# Side-chain changes in a nanobody against a Tyr recombinase domain-containing protein

The surface this nanobody covers is made mostly of helices and loops, where lysines and arginines lie among isoleucine and valine side chains. It belongs to a Tyr recombinase domain-containing protein from Bacteroidota. All structures and effects on binding described here are computed, and none is measured.

Target sequence: MNEAELVKLFNSLPNKKHKAMLFTAYSAGLRVSEIVALKIRDIDSKRMQLFIEKAKGKKDRYVNLSPILLDILRNYVKTYIPKPKVCLFESEQTGTSYPTRTVQQIFNNAKHKAGIRKEIGVHSLRHSFATHLLDKGTDIRYI

Starting nanobody: EVQLVESGGGVVQPGGSLRLSCVASRITFRDINMAWYRQTPGNQRDWLATIYVRDLIVYADSVKGRFTVSRDNAKNTVYLQMNSLRPEDTALYYCRDENNNYWGQGTLVTVSS

Predicted starting complex, target first:
């Protein structure tokens, strides 16, 4: 996805939790399975790092926490009562993590609202992250 | 069973400062998200700030820039540093264990000339 499509996509997410979920995928280059597994304790605002716990024999890792992502996360947490306790992104229906299919549905709805007709899924956010880091000039902090 | 004891309330002039403390009785304090609230008579408790494990901190807009939350896990204590106090900050101040939904008994802050 190019920068203009990303701006349109994120501007099609009025729900601050959904925006924070998808921006985390973009800004930290995460898989959907990693997004739904994030806990509030995985955020280290002093070191500006996210802890990414891996399942199925893969190694845990730390990724950079951008200042823009931190501001988006704080705005999400500030808006919601009750505040997230364990899961960073709690499902209101279950009080636990979202199913990955729900995150994909959130993306697809925002994609259609943004007028994006490409046959792409949530994984394209992670791909766009890698591309934008190589370009160095891209900045979507105004979304 | 968590017990929370707030202290440090008192009377202070407008523009003054006050530091509140909240001591928890549980040894696993570092795994607990803590928050500060305040209440005026006849109103619901207003959320002020939350400090998460690993020190992520989020403030209500009404206090951001004037109030600072901190925690000392070795002392099982959360703090609220209140600066530039205004008469509208007069309230009963509570700490809360956000994980287990326990409240302290509160400490009174009065800002008046």
């Amino acid at each position: 996805m190019n920068e203009a499509e990303l701006v349109k996509l994120f501007n099609s997410l009025p729900n601050k939790k959904h925006k924070a979920m998808l921006f985390t995928a973009y800004s930290a280059g995460l898989r959907v399975s990693e997004i739904v597994a994030l806990k509030i304790r995985d955020i280290d605002s002093k070191r500006m790092q996210l802890f990414i716990e891996k399942a199925k024999g893969k190694k845990d890792r730390y990724v950079n926490l951008s200042p823009i992502l931190l501001d988006i996360l704080r705005n999400y947490v500030k808006t919601y009562i009750p505040k997230p306790k364990v899961c960073l992104f709690e499902s209101e229906q279950t009080g636990t993590s979202y199913p990955t299919r729900t995150v994909q549905q959130i993306f697809n709805n925002a994609k259609h609202k943004a007028g994006i007709r490409k046959e792409i899924g949530v994984h394209s956010l992670r791909h766009s992250f890698a591309t934008h880091l190589l370009d160095k000039g891209t900045d979507i902090r105004y979304i | 069973e968590v017990q929370l004891v707030e202290s440090g309330g008192g009377v202070v002039q407008p523009g003054g400062s006050l530091r509140l403390s909240c001591v928890a009785s549980r040894i696993t304090f570092r795994d607990i998200n803590m928050a500060w609230y305040r209440q005026t008579p006849g109103n619901q408790r207003d959320w002020l700030a939350t400090i998460y494990v690993r020190d992520l901190i989020v403030y209500a807009d009404s206090v951001k820039g004037r109030f600072t939350v901190s925690r000392d896990n070795a002392k099982n204590t959360v703090y609220l540093q209140m600066n530039s106090l205004r008469p509208e900050d007069t309230a009963l101040y509570y700490c809360r264990d956000e994980n287990n939904n326990y409240w302290g008994q509160g400490t009174l802050v009065t800002v008046s000339s």

Residues are numbered sequentially along each chain, without an antibody numbering scheme. At the start, the binder's CDR2 loop supplies most of the interface, joined by N33 in CDR1, N101 in CDR3, and framework residues W47 and D61. Each variant is made from, and compared with, the best design so far, called the incumbent.

## Y to G at position 52

Binder Y52, in CDR2, rests against target I40 and V77 and hydrogen-bonds to the backbone of P84. Replacing it with glycine is expected to enhance affinity, and this variant becomes the incumbent.

G52 only grazes target I40, but contacts appear elsewhere: binder N33 meets target I40, binder R54 hydrogen-bonds to the backbone of target R41, and binder E98 lies against target K85. Removing the ring may let the surrounding loops settle closer to the target.

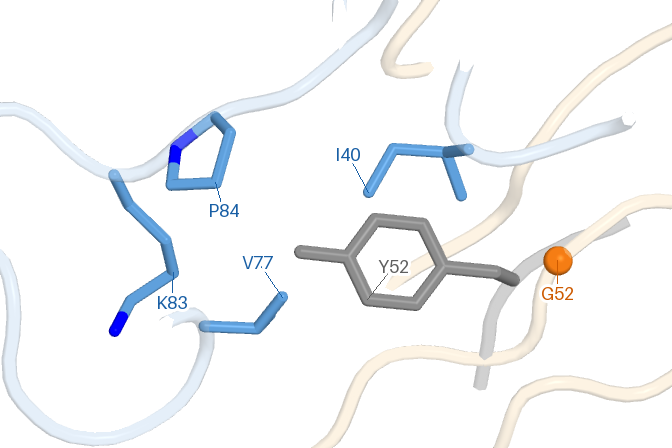
Y to G at position 52, with the old side chain gray, the new residue orange, and target I40, V77, K83 and P84 blue. Here and below, any dashes link polar atoms that lie close in one sampled model; the description keeps to bonds found in a majority of the models.

## R to F at position 54

Binder R54, in CDR2, contacts target R41, D44 and F51, and hydrogen-bonds to the R41 backbone despite the nearness of the two positive charges. With phenylalanine, predicted affinity falls sharply, and the incumbent stays.

The variant has no reliable placement on the target. Losing the hydrogen bond, and a positive charge near target D44, plausibly outweighs any relief from repulsion.

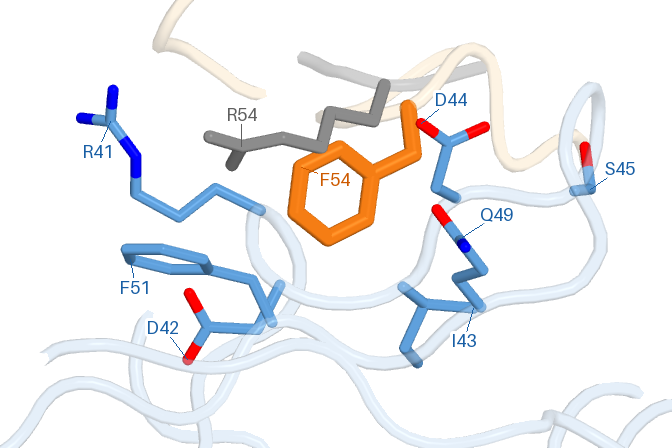
R to F at position 54, overlaid on the incumbent's pose near target R41, D44 and F51.

## D to G at position 31

Binder D31, in CDR1, has no persistent contact with the target. The glycine variant is far inferior by the score and is set aside.

Its position on the target is uncertain, and no lost contact explains the result. Glycine might make the loop too flexible.

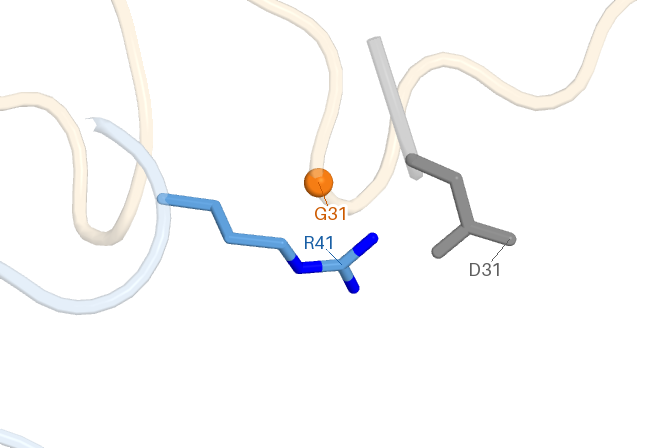
D to G at position 31, overlaid on the incumbent's pose near target R41.

## V to L at position 58

Binder V58, in CDR2, sits against the target's helical residues R74, V77 and K78. Leucine is expected to reduce affinity greatly, so valine remains.

No complex is predicted with confidence. Both side chains are hydrophobic, which suggests a problem of shape: the longer leucine may not fit against the helix.

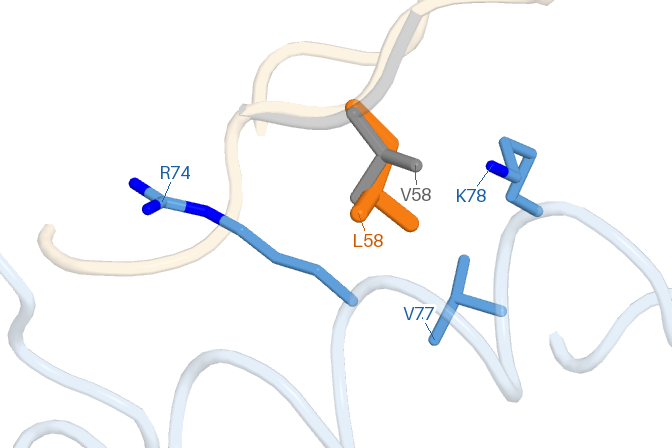
V to L at position 58, superposed on the incumbent's pose beside target R74, V77 and K78.

## D to S at position 31

Serine offers a small, neutral, polar replacement for binder D31, which lacks a steady partner on the target. Predicted affinity falls steeply, and aspartate is kept.

The binding geometry is unresolved. Since serine does not free the backbone as glycine does, flexibility alone seems an insufficient explanation at this position.

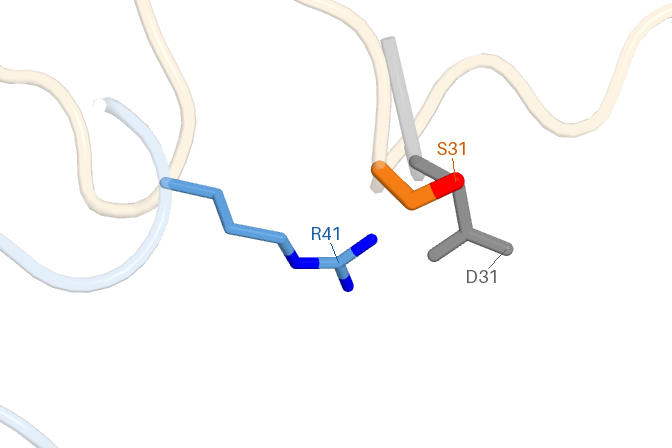
D to S at position 31, shown in the incumbent's pose with target R41.

## D to T at position 31

Threonine puts a branched side chain in place of the same binder aspartate, outside the direct contacts. By the score, this variant is much inferior to the incumbent and is dropped.

It cannot be placed with confidence. The three replacements all remove a negative charge, which may help at a distance against this basic surface.

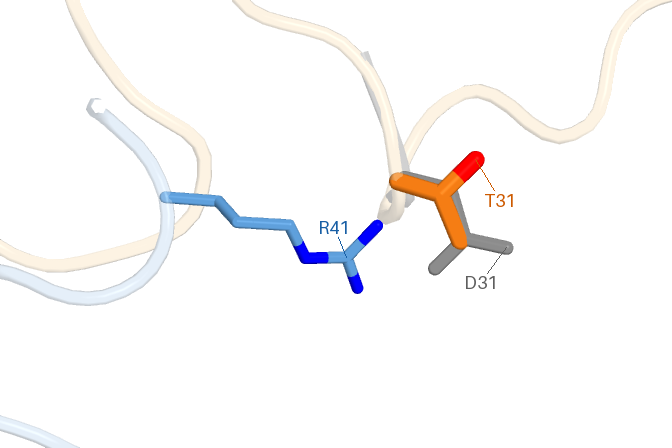
D to T at position 31, superposed on the incumbent's pose near target R41.

## R to Y at position 54

Tyrosine brings a ring with a hydroxyl to the site where binder R54 meets target R41, D44 and F51. The change is expected to reduce affinity substantially, and arginine stays.

No dependable arrangement of the complex emerges. A hydroxyl apparently cannot make up for the reach, charge or hydrogen-bonding geometry of arginine.

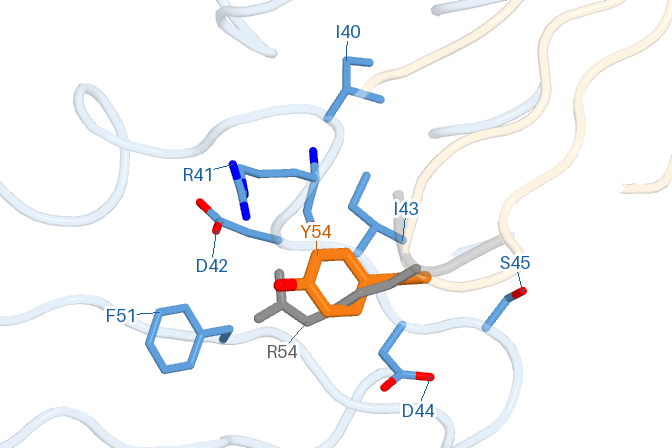
R to Y at position 54, shown in the incumbent's pose with target R41, D44 and F51.

## N to A at position 99

Binder N99, in CDR3, lies against target V86. When it is shortened to alanine, predicted affinity falls, and the incumbent stands.

A99 only brushes target K85 and V86. Binder R96 also ceases to lie near the like charge of target K85, but any benefit seems too small to offset the lost packing.

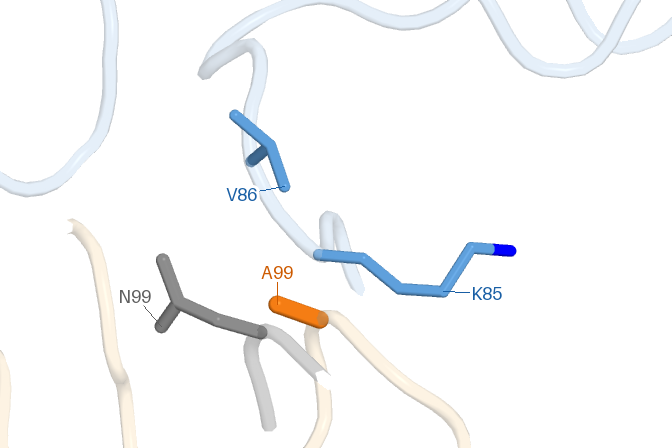
N to A at position 99, beside target K85 and V86.

## L to I at position 56

Binder L56, in CDR2, nestles against target I40 and I43. The variant bearing its isomer, isoleucine, is far inferior by the score and is not retained.

The prediction gives no trustworthy pose. Size and hydrophobicity are conserved, so branching closer to the backbone probably disturbs the packing or the loop's shape.

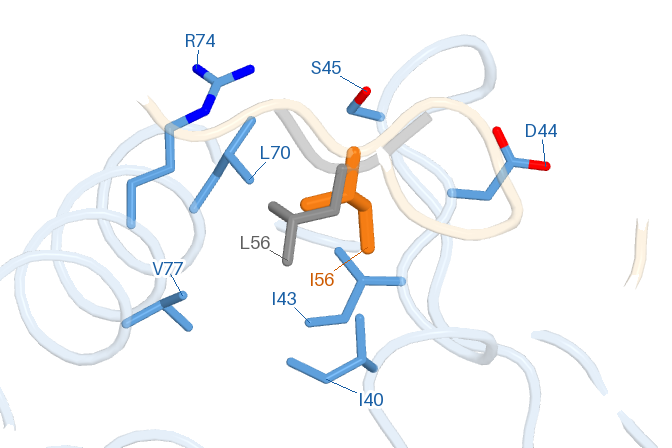
L to I at position 56, overlaid on the incumbent's pose among target I40, I43, L70, R74 and V77.

## D to L at position 55

Binder D55, in CDR2, lies against target K46 and forms a salt bridge with it, while its backbone hydrogen-bonds to target S45. With leucine, predicted affinity is essentially unchanged, and the incumbent is kept.

L55 loses the salt bridge but preserves the other contacts. Its hydrophobic side chain may compensate by lying along the hydrocarbon part of the lysine.

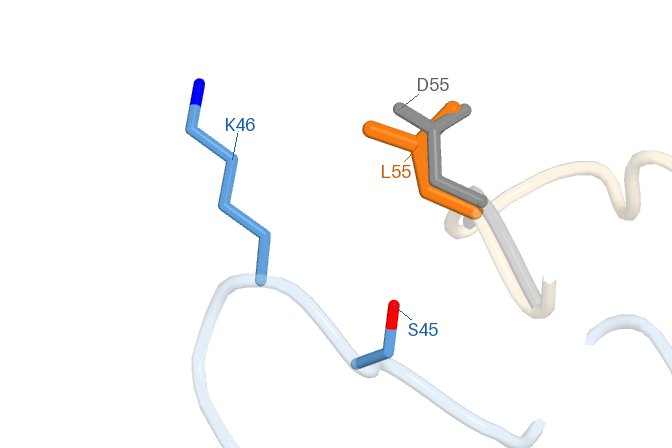
D to L at position 55, beside target S45 and K46.

## D to A at position 55

Alanine removes the carboxylate with which binder D55 pairs with target K46, leaving a methyl group. Predicted affinity falls sharply, so the change is discarded.

A55 keeps the backbone hydrogen bond to target S45 and still touches K46, as leucine does, so the contacts alone do not explain the difference. The site may need either a negative charge or sufficient packing surface, and alanine offers neither.

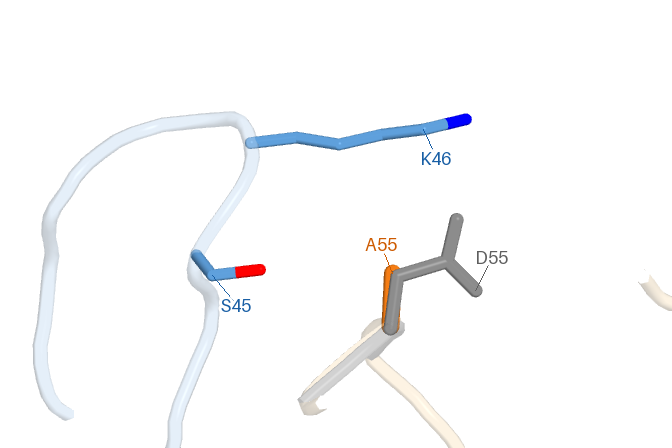
D to A at position 55, with target S45 and K46.

## N to D at position 33

Binder N33, in CDR1, touches target I40 and hydrogen-bonds to the backbone of K85. Aspartate, similar in shape but charged, is expected to reduce affinity, and asparagine remains.

D33 still touches I40, but the hydrogen bond disappears, as does the contact between binder N99 and target V86. The likely cause is that aspartate lacks the amide needed to donate a hydrogen bond to a backbone carbonyl.

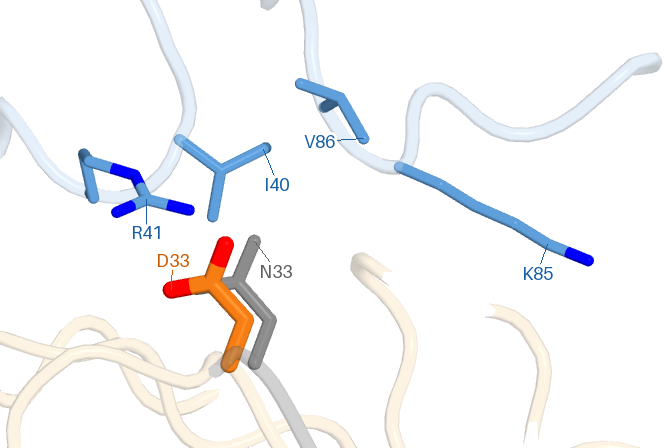
N to D at position 33, near target I40, R41, K85 and V86.

## Y to E at position 59

Binder Y59, in CDR2, makes only glancing contact with target K78. The glutamate variant is about level with the incumbent by the score and does not replace it.

E59 is similarly peripheral and forms no salt bridge with K78. The side chain probably lies too far out to matter much.

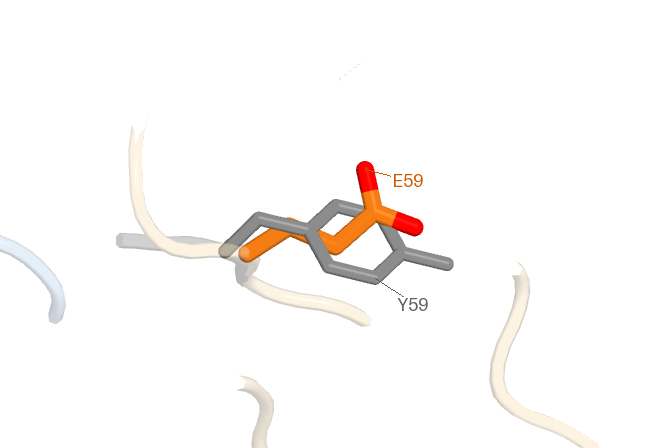
Y to E at position 59, with no target residue close enough to be drawn.

## D to Y at position 31

Tyrosine adds aromatic bulk at binder D31, where the incumbent makes no lasting target contact. Predicted affinity falls a long way, and aspartate is retained.

The variant has no well-defined pose. Large and small neutral residues fare alike, pointing to a property of aspartate itself, perhaps its charge or a role in shaping CDR1.

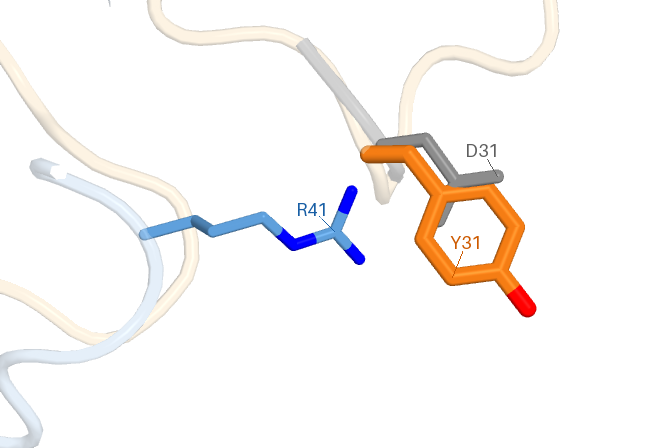
D to Y at position 31, overlaid on the incumbent's pose near target R41.

## R to F at position 96

Binder R96, in CDR3, lies close to another positive charge, target K85. The variant with uncharged phenylalanine is greatly inferior by the score, leaving the incumbent in place.

No reliable complex is predicted, and the original contact does not explain the loss. The arginine might support the conformation of CDR3 from within the nanobody.

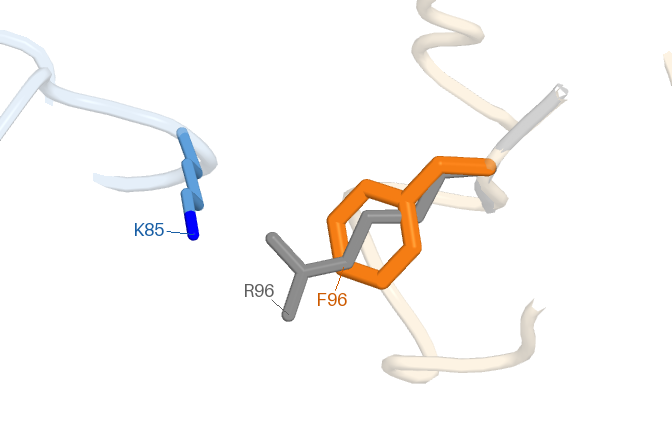
R to F at position 96, shown in the incumbent's pose with target K85.

## D to E at position 55

Glutamate adds a methylene group to binder D55, which engages target S45 through its backbone and K46 through its side chain. Predicted affinity rises, and this variant, which also carries G52, becomes the incumbent.

E55 keeps the same hydrogen bond, packing and salt bridge, so no new contact accounts for the gain. Its extra length may improve the charge pairing or the packing, consistent with the leucine and alanine results.

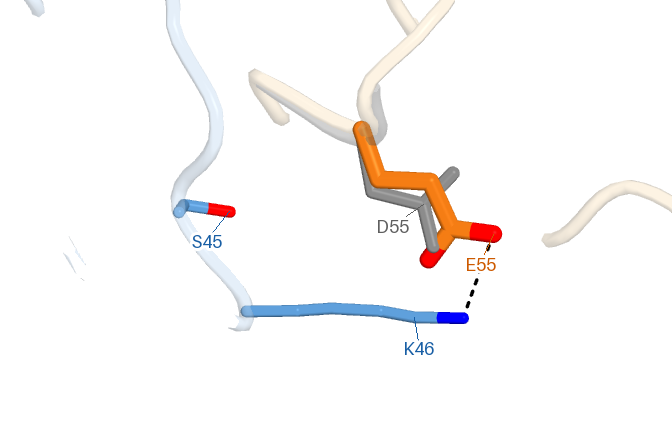
D to E at position 55, beside target S45 and K46.

## R to F at position 54, alongside E55

Phenylalanine now replaces binder R54 in the new incumbent, where the arginine still contacts target R41, D44 and F51 and bonds to the R41 backbone. The change is again expected to reduce affinity greatly and is not adopted.

The pose is once more uncertain. A neighboring glutamate apparently does not make the arginine dispensable.

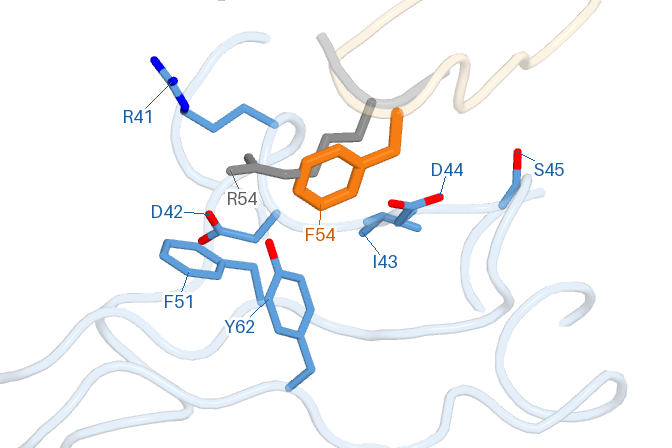
R to F at position 54, superposed on the incumbent's pose near target R41, D44, F51 and Y62.

## The resulting design and the target's preferences

The best design carries Y to G at position 52 and D to E at position 55. It is superior to the starting nanobody by the score, and its interface is predicted with confidence.

Final sequence: EVQLVESGGGVVQPGGSLRLSCVASRITFRDINMAWYRQTPGNQRDWLATIGVRELIVYADSVKGRFTVSRDNAKNTVYLQMNSLRPEDTALYYCRDENNNYWGQGTLVTVSS

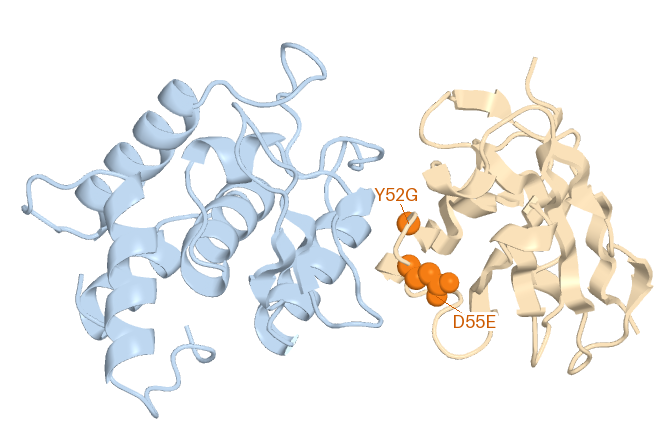
The whole final complex, with the target pale blue, the binder pale orange, and changed positions 52 and 55 as orange spheres.

The predictions favor an interface led by CDR2. They prefer glycine to tyrosine at binder position 52, and arginine to either aromatic residue tried at 54, facing target R41, D44 and F51. At position 55, opposite target K46, the longer acid does best, leucine matches aspartate, and alanine is strongly disfavored. The hydrophobic contacts appear to need particular shapes: binder L56 against target I40 and I43, and binder V58 against target R74, V77 and K78.

Around this core, the predictions favor amides at binder positions 33 and 99, which meet the backbone of target K85 and target V86 respectively. Binder W47 and D61 engage target K78, binder V53 touches target R41, and the backbone of binder I57 bonds to target R74, although no variant tests these positions.

The changes to avoid, by these predictions, include seemingly conservative swaps at binder positions 56 and 58, and neutral replacements for binder D31 despite its lack of steady contact. Charge matching alone is a poor guide to this basic surface: an added acid brings no predicted gain at position 59 and a loss at 33, while aromatic replacements for binder R54 or R96 carry a large predicted cost.